# Substitutions in a nanobody directed at a bacterial ester cyclase

A glutamate in a loop just ahead of a helix is the lone acidic residue at an otherwise largely nonpolar site on a bacterial ester cyclase. A second loop, bearing proline, phenylalanine, methionine and glycine, completes the site. The binder is a 125-residue nanobody, numbered sequentially along its chain rather than by an antibody convention. All structures and outcomes here are computed predictions, and no binding has been measured.

Target sequence: MASVEERNKASIVRFYDEIINQGKVAVVDELMEPNFVHYGETLFPRIEGSAAIKAGVQGVINAYPDGHTTVEGLVAEGDTVVCLLSWRGTQRGPFMGIAPTGKVSTWRGISTYRFNAEGRIIERWANMDVMGQLRDLGVIPEIGPNGN

Starting nanobody: QVQLVESGGGSVQAGGSLRLSCAASGTNLIGMVFGWFRQAPGKEREGVAALNEFFGNEYYADSVKGRFTVSLDNAKNTVYLQMNSLKPEDTALYYCAAVETYNEDLLDPKKYDYWGQGTQVTVSA

Modelled complex:
Amino acid sequence: MASVEERNKASIVRFYDEIINQGKVAVVDELMEPNFVHYGETLFPRIEGSAAIKAGVQGVINAYPDGHTTVEGLVAEGDTVVCLLSWRGTQRGPFMGIAPTGKVSTWRGISTYRFNAEGRIIERWANMDVMGQLRDLGVIPEIGPNGN
Amino acid sequence: QVQLVESGGGSVQAGGSLRLSCAASGTNLIGMVFGWFRQAPGKEREGVAALNEFFGNEYYADSVKGRFTVSLDNAKNTVYLQMNSLKPEDTALYYCAAVETYNEDLLDPKKYDYWGQGTQVTVSA
Repeated sequence: MASVEERNKASIVRFYDEIINQGKVAVVDELMEPNFVHYGETLFPRIEGSAAIKAGVQGVINAYPDGHTTVEGLVAEGDTVVCLLSWRGTQRGPFMGIAPTGKVSTWRGISTYRFNAEGRIIERWANMDVMGQLRDLGVIPEIGPNGN
Repeated sequence: QVQLVESGGGSVQAGGSLRLSCAASGTNLIGMVFGWFRQAPGKEREGVAALNEFFGNEYYADSVKGRFTVSLDNAKNTVYLQMNSLKPEDTALYYCAAVETYNEDLLDPKKYDYWGQGTQVTVSA
């Protein structure tokens, strides 16, 4: 139903606007189930529990005080929302095991969120262009078309 | 598989300092959560400190806050526990532990999958 999908999209907009972009970490408890799961990928760890997510988000905010996510697009169907994201921030604190670089990191990503019938987020899967982030921070050499 | 090897234990007078090291090796060390645990004679293993490498979050048991500091040297894949103002009740076998999943309650030993052999710390009155 359009009302379910629109409700779910509104929750995602709140997540990025209030939590990620404004640092209102306590809003996690309004949007996510206590047993929420973020599935991990190569560098980004698997995270279990809303308390762990709050701590992780606080870590991101500490590392990137000027960090900002733009929601470029949202697609919703049933209990699922897929969002197209772009990120910009300057690394002022430790992150991914990397000491502060003072460099700007920009990346684009796709995140998928599943909702329960009550409209709370229960799981997330994402691809967040870690290669691009590592390049921006100067941790890996330039390779591919623009390097050797 | 992750391998953890502790070192730096020893004997010290109360008020002294020691620095424990935990050398980590193996595949897929990125994003790991590391914890320090201790077990005194006749007591259960308890969490001392933990570090989420990815987000940089640090956690400490109330009994060691302000005295102990956990840190990571990524170039050496080595986790440290700096122990200052040591007390006789800090006497224990100290263990390094690791896990791939970031959970609540990182001072709970049941949350960790990989363990070192332990290094003894003895604090004389």

Initially, the binder's CDR2 loop places F54 and F55 against nonpolar target residues, including F44 and F95. CDR3 runs alongside the target's R46 and E48, while I30 of CDR1 rests on the target's L43. Each trial alters the parent sequence, meaning the best design so far, and is compared with it.

## 1. Positions 102 and 103

Under Y to M at position 102 and N to R at position 103, predicted affinity for the target goes up. Like the tyrosine, M102 in CDR3 forms backbone hydrogen bonds with the target's R46 and E48 and packs against its I47, A52 and A55. Whereas N103 only grazes the target's E48 and A52, R103 lies along E48 and forms a salt bridge with it. This charge pairing is the likeliest source of the gain, although neither substitution is tested alone. Both enter the parent sequence.

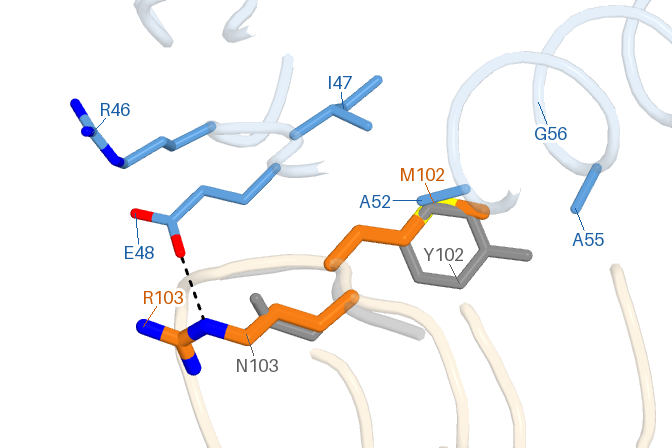
Y to M at position 102 and N to R at position 103 near target R46, I47, E48, A52 and A55, with old side chains gray, new ones orange and target residues blue. The close-ups each come from a single predicted structure, whose polar contacts are dashed; the text goes by what most predictions agree on, which may be fewer bonds.

## 2. Position 31

The variant with G to Y at position 31 is predicted to be far less able to bind the target. The CDR1 glycine scarcely meets the target's L43 and P45, whereas tyrosine packs against T42 and L43 and hydrogen-bonds to the T42 backbone. However, the binder's I30 loses target L43, and its E53 loses a backbone hydrogen bond with target G97. The large ring appears to make its contacts at its neighbours' expense, and it is discarded.

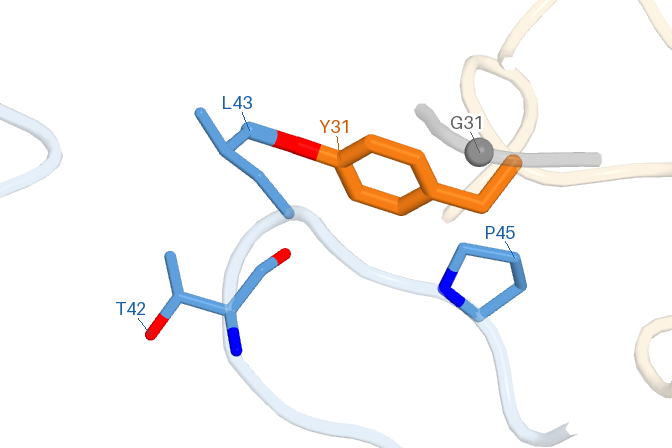
G to Y at position 31, with target T42, L43 and P45.

## 3. Position 105

In terms of predicted binding, D to G at position 105 is neither a gain nor a loss. Neither residue keeps a stable contact with the target, so removing this CDR3 charge presumably leaves the interface undisturbed. The parent sequence retains D105.

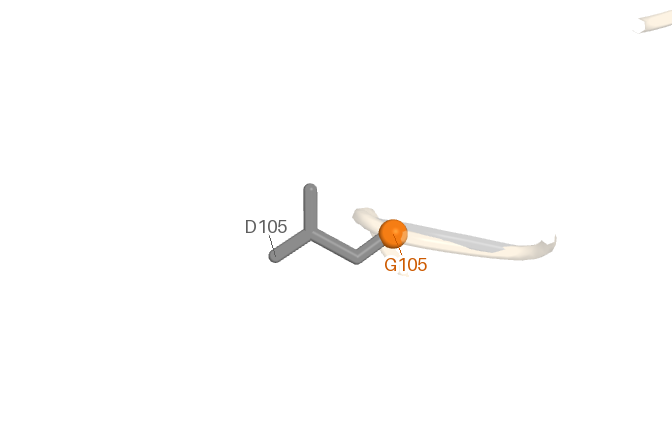
D to G at position 105, with no target residue near enough to be drawn.

## 4. Positions 54, 59 and 103

With F to N at position 54, Y to V at position 59 and R to F at position 103, computed affinity falls sharply. The variant has no reliably modelled placement on the target. In the parent sequence, F54 packs against the target's L43, F44, P45, F95 and M96, while Y59 brushes its A55. Phenylalanine also cannot reproduce the salt bridge of R103. The damage cannot be apportioned among the substitutions, and none is kept.

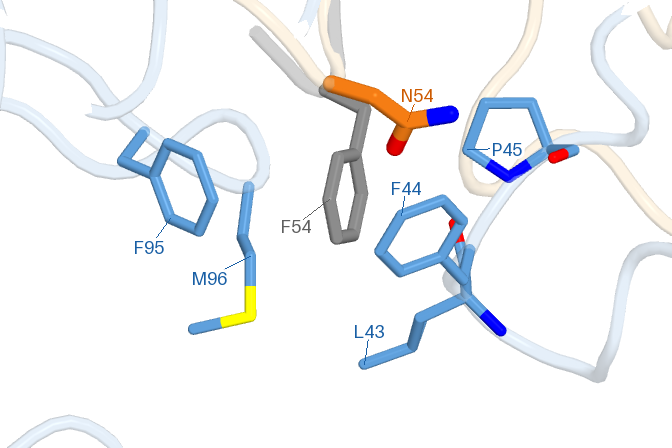
F to N at position 54, overlaid on the parent pose, with target L43, F44, P45, F95 and M96.

## 5. Positions 55 and 99

Combining F to Y at position 55 with V to I at position 99 is expected to leave the binder less able to bind. Y55 preserves the phenylalanine's packing on the target's P45, I47, G56, V60 and F95, but exchanges F44 for G59. Position 99, in CDR3, has no persistent target contact with either side chain. These modest differences do not clearly explain the decline, and the pair is set aside.

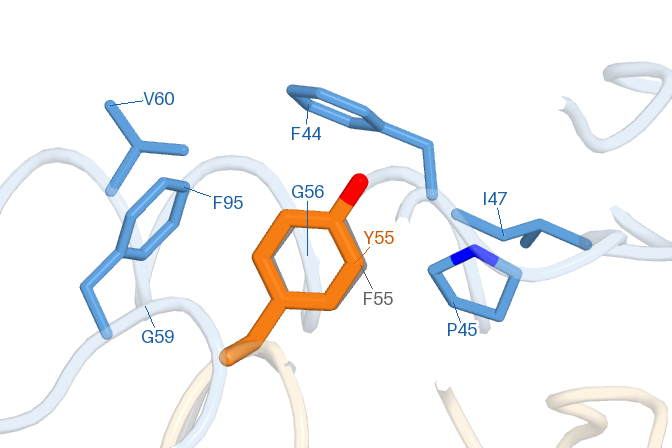
F to Y at position 55, with target F44, P45, I47, G56, G59, V60 and F95.

## 6. Positions 54, 55 and 103

For modelled binding, F to W at position 54, F to S at position 55 and R to K at position 103 together are a large step backward. No dependable arrangement of the complex emerges. Lysine preserves the positive charge, which directs suspicion toward CDR2: tryptophan may crowd the target's loops, while serine removes the ring lying on target I47, V60 and F95. Neither explanation is tested separately, and the parent sequence stands.

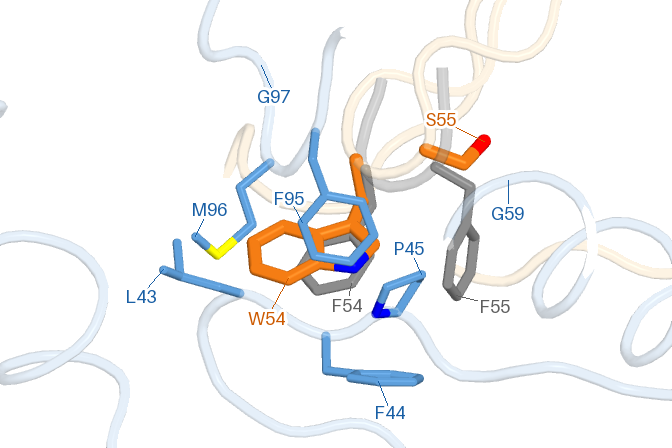
F to W at position 54 and F to S at position 55, overlaid on the parent pose, near target L43, F44, P45, F95 and M96.

## 7. Position 54

Under F to H at position 54, predicted affinity goes down. Histidine keeps the phenylalanine's packing partners and its backbone hydrogen bond with target M96, and even adds a hydrogen bond to the backbone of target L43. The contacts therefore do not account for the loss. F54 is retained.

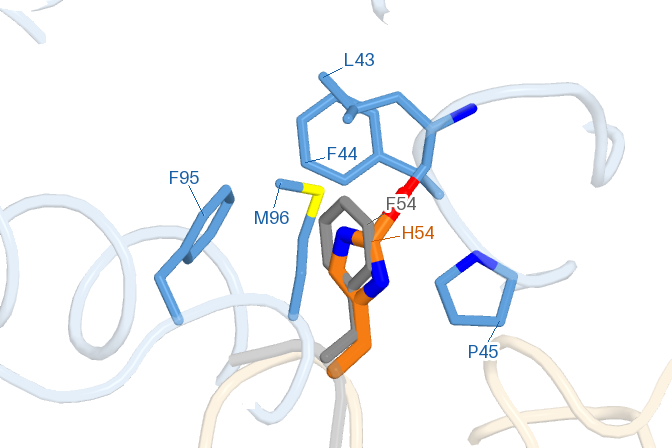
F to H at position 54, with target L43, F44, P45, F95 and M96.

## 8. Positions 101 and 104

The variant carrying T to S at position 101 and E to Y at position 104 is predicted to bind much less well. Its position on the target is uncertain. In the parent sequence, T101 packs against the target's R46 and E48, and E104 against A51 near the start of the helix. Losing the threonine methyl group, or replacing an acid with a bulky ring, could unsettle CDR3. Both substitutions are dropped.

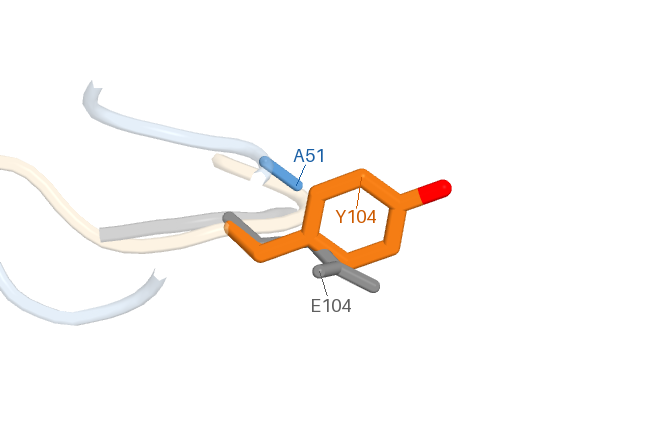
E to Y at position 104, with target A51.

## 9. Positions 54, 57 and 100

Taken together, F to H at position 54, N to S at position 57 and E to D at position 100 are a step backward in predicted binding. H54 again hydrogen-bonds to the backbone of target L43, but no longer packs against that residue. Serine, perhaps too short, loses the hydrogen bond from N57 to the backbone of target A55. D100, like the glutamate, only skims target P45 and R46. Since histidine alone is unfavourable, the other substitutions cannot be judged, and none is adopted.

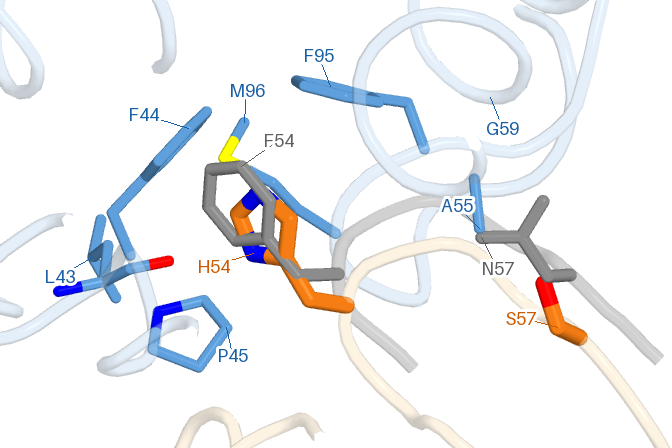
F to H at position 54 and N to S at position 57, near target L43, F44, P45, A55, F95 and M96.

## 10. Positions 30, 55 and 56

With I to D at position 30, F to L at position 55 and G to N at position 56, expected affinity drops steeply. The complex cannot be modelled with confidence. Aspartate puts a charge where I30 meets the target's nonpolar L43, leucine lacks the broad face of F55, and asparagine adds bulk near target P94. Any of these could contribute, and the parent sequence is unchanged.

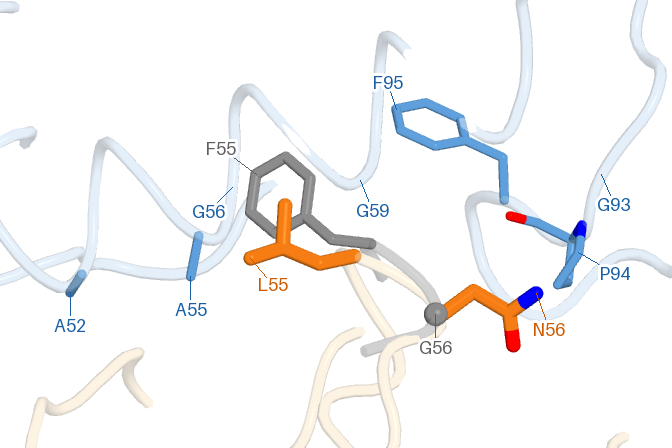
F to L at position 55 and G to N at position 56, overlaid on the parent pose, near target A55, G56, G59, P94 and F95.

## 11. Position 56

The substitution G to S at position 56 is predicted to leave the binder better able to bind. Serine packs against the target's P94, which glycine hardly reaches, and may fill a small gap beside CDR2. The binder's N28 also gains packing on target L43 and hydrogen bonds to the backbone of T42 and L43. Meanwhile, I30 leaves target L43, and E53 and N57 lose their hydrogen bonds to target G97 and A55, respectively. The benefit may thus reflect a wider readjustment. S56 joins the parent sequence.

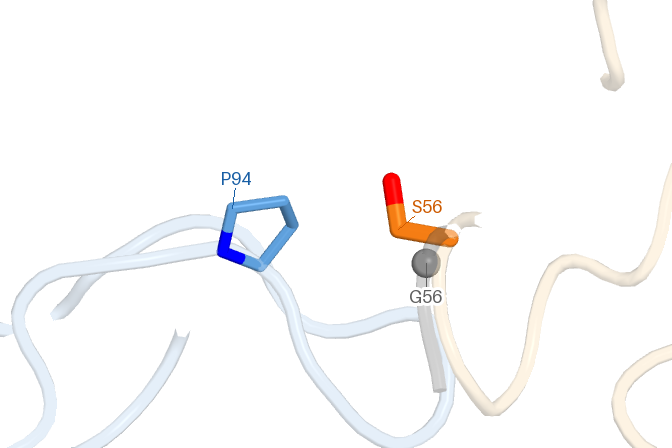
G to S at position 56, with target P94.

## 12. Positions 30, 54 and 101

In computed binding, I to L at position 30, F to W at position 54 and T to W at position 101 amount to a major setback. No trustworthy binding orientation is found. I30 now rests on target M96 and G97, and leucine is a conservative replacement. The tryptophans, however, add considerable volume against both target loops. Crowding is plausible but unproven, and the variant is rejected.

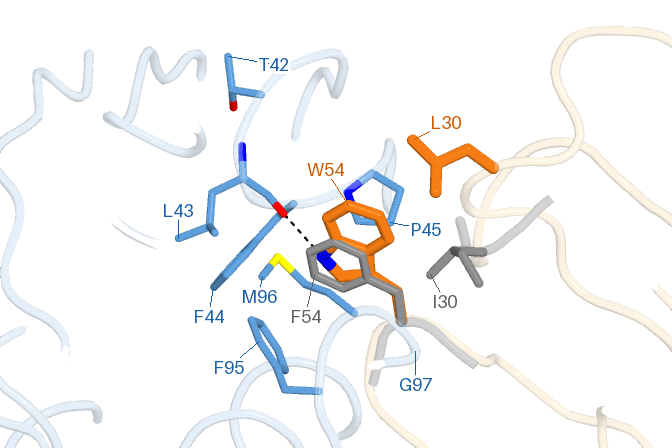
F to W at position 54 and I to L at position 30, near target L43, F44, P45, F95, M96 and G97.

## 13. Positions 54 and 59

Under F to R at position 54 and Y to N at position 59, predicted affinity goes down markedly. Again the model gives no secure placement. Arginine would bring a long, charged side chain among the nonpolar neighbours of F54, a likelier difficulty than losing the faint contact of Y59 with target A55. Neither substitution is carried forward.

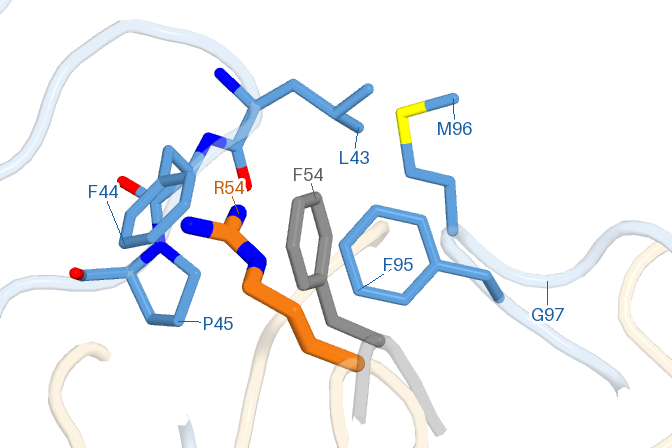
F to R at position 54, overlaid on the parent pose, with target L43, F44, P45, F95, M96 and G97.

## 14. Positions 31 and 55

The variant with G to S at position 31 and F to Y at position 55 is expected to be about as able to bind as the parent sequence. S31 packs against target L43 and P45, while Y55 keeps the phenylalanine's contacts apart from target F44. The binder's N28 loses its contacts with target T42 and L43, so gains and losses may cancel. Serine seems easier to accommodate at position 31 than tyrosine, but the pair is not adopted.

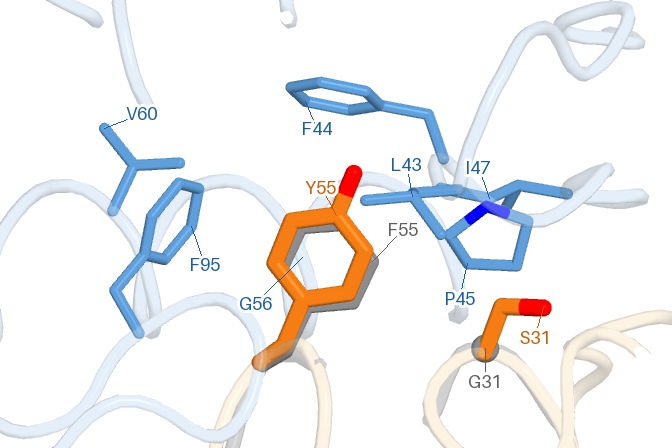
F to Y at position 55 and G to S at position 31, near target L43, F44, P45, I47, V60 and F95.

## 15. Positions 55, 100 and 104

In terms of predicted binding, F to Y at position 55, E to D at position 100 and E to D at position 104 together improve on the parent sequence. Y55 again gives up target F44, and D100 remains peripheral. Where E104 simply packs on target A51, D104 also meets G49 and hydrogen-bonds to the backbone of A51 and A52. A short carboxylate suits the exposed amide groups at the start of a helix, making D104 a plausible, though not isolated, source of the gain.

Elsewhere, the binder's N57 regains its hydrogen bond to target A55 and packs against it, N28 loses its hydrogen bonds, and I30 leaves target G97. All three substitutions enter the parent sequence.

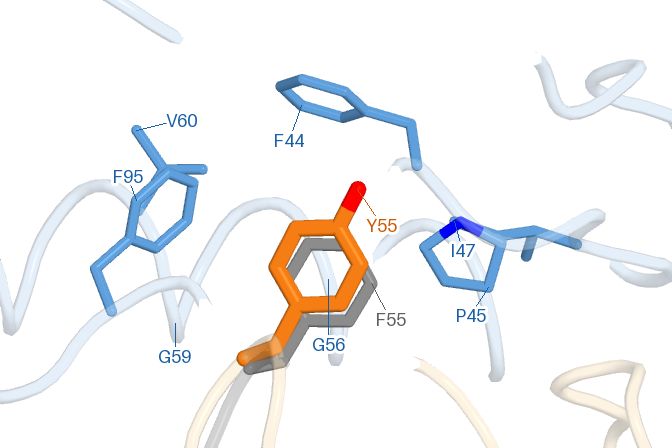
F to Y at position 55, with target F44, P45, I47, G56, G59, V60 and F95.

## 16. Positions 103 and 104

With R to M at position 103 and D to Y at position 104, modelled affinity falls a long way. Methionine still packs against target E48 but cannot form the salt bridge. Tyrosine touches target A51 without the aspartate's hydrogen bonds, and N57 loses its bond to target A55. The binder's S56 gains a hydrogen bond to target P94, and M102 gains packing on target A52 and A55, apparently without compensating. The charged CDR3 pair seems important and is retained.

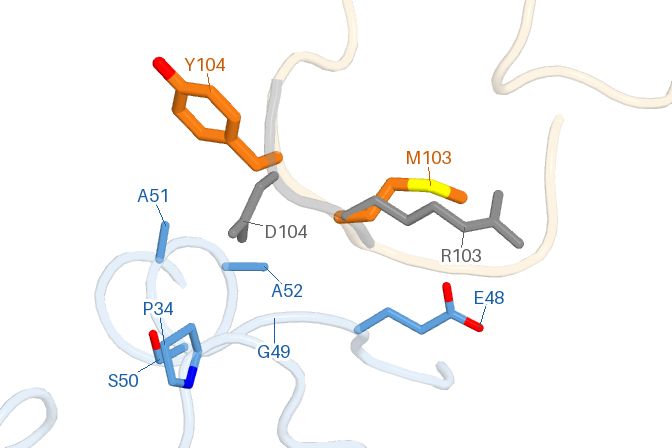
D to Y at position 104 and R to M at position 103, near target E48, G49, S50, A51 and A52.

## 17. Position 54

The substitution F to S at position 54 is predicted to leave the binder roughly as able to bind. Serine packs only against target F44, but keeps the backbone hydrogen bond with M96 and adds a bond to the L43 backbone. The binder's Y55 now reaches target F44, and E53 recovers its backbone bond with target G97. These adjustments may offset the missing ring, so an aromatic residue appears dispensable here, at least in this background. The parent sequence keeps F54.

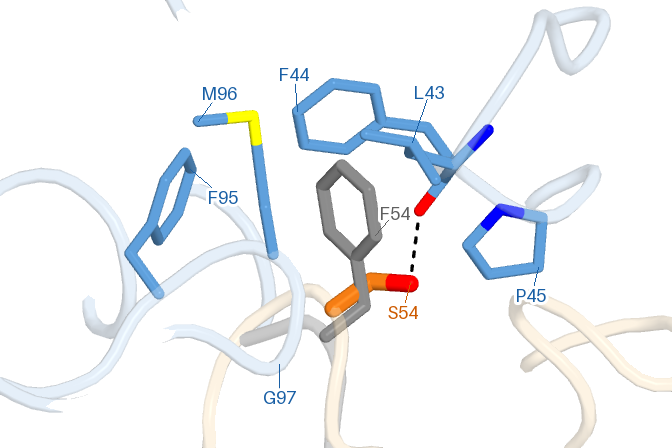
F to S at position 54, with target L43, F44, P45, F95, M96 and G97.

## 18. Position 59

For expected binding, Y to F at position 59 is neither an advance nor a setback. Phenylalanine packs against target A55, which tyrosine only brushes. The binder's I30 gains contact with target G97 as E53 loses it. The hydroxyl group seems to matter little, and Y59 stays.

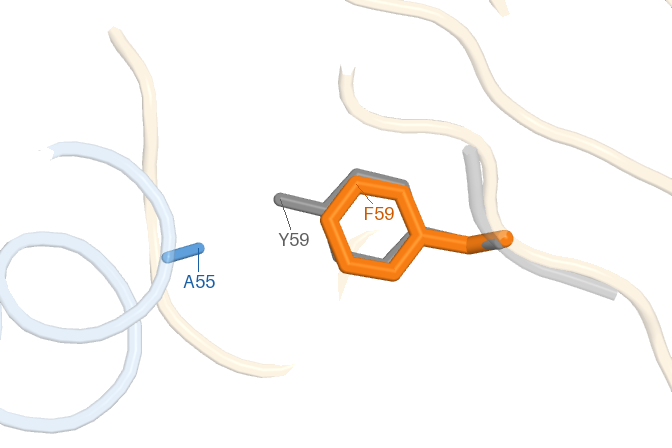
Y to F at position 59, with target A55.

## The resulting design and the preferences of the site

The best design overall is that of trial 15, which is predicted to bind far better than the starting nanobody and has a confidently modelled interface. It differs from the start by Y55, S56, D100, M102, R103 and D104.

Final nanobody: QVQLVESGGGSVQAGGSLRLSCAASGTNLIGMVFGWFRQAPGKEREGVAALNEFYSNEYYADSVKGRFTVSLDNAKNTVYLQMNSLKPEDTALYYCAAVDTMRDDLLDPKKYDYWGQGTQVTVSA

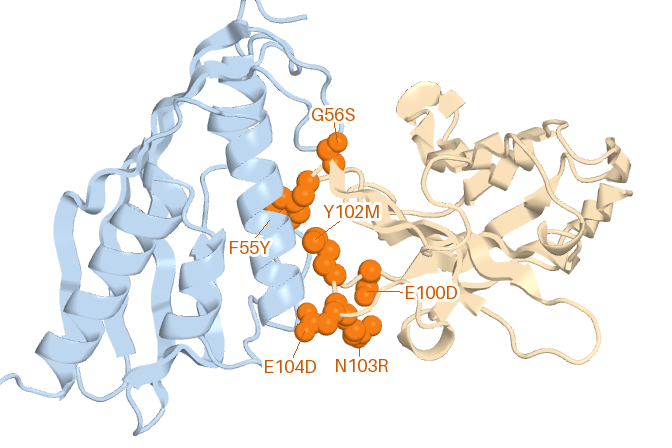
The whole final complex, with the target pale blue, the binder pale orange and side chains that differ from the start shown as orange spheres.

In CDR2, the predictions favour an aromatic residue at position 55 against the target's P45, I47, V60 and F95, with no consistent preference between phenylalanine and tyrosine. Position 54 pairs its backbone with target M96 and accepts phenylalanine or, in the background tested, serine. Serine is preferred to glycine at position 56, beside target P94. The binder's N57 and framework N74 supply hydrogen bonds to the backbone of target A55 and G97, respectively.

In CDR3, the favoured design has threonine at position 101 and methionine at position 102, whose backbone pairs with target R46 and E48. Arginine at position 103 complements the target's E48, and aspartate at position 104 meets the helix backbone at A51 and A52. These preferences are inferred from combined substitutions.

The predictions argue against tyrosine at position 31, histidine at position 54, and replacing both charges at positions 103 and 104. Tryptophan, arginine or asparagine at position 54, nonaromatic residues at position 55 and tyrosine at position 104 also warrant caution, although each appears only alongside other changes.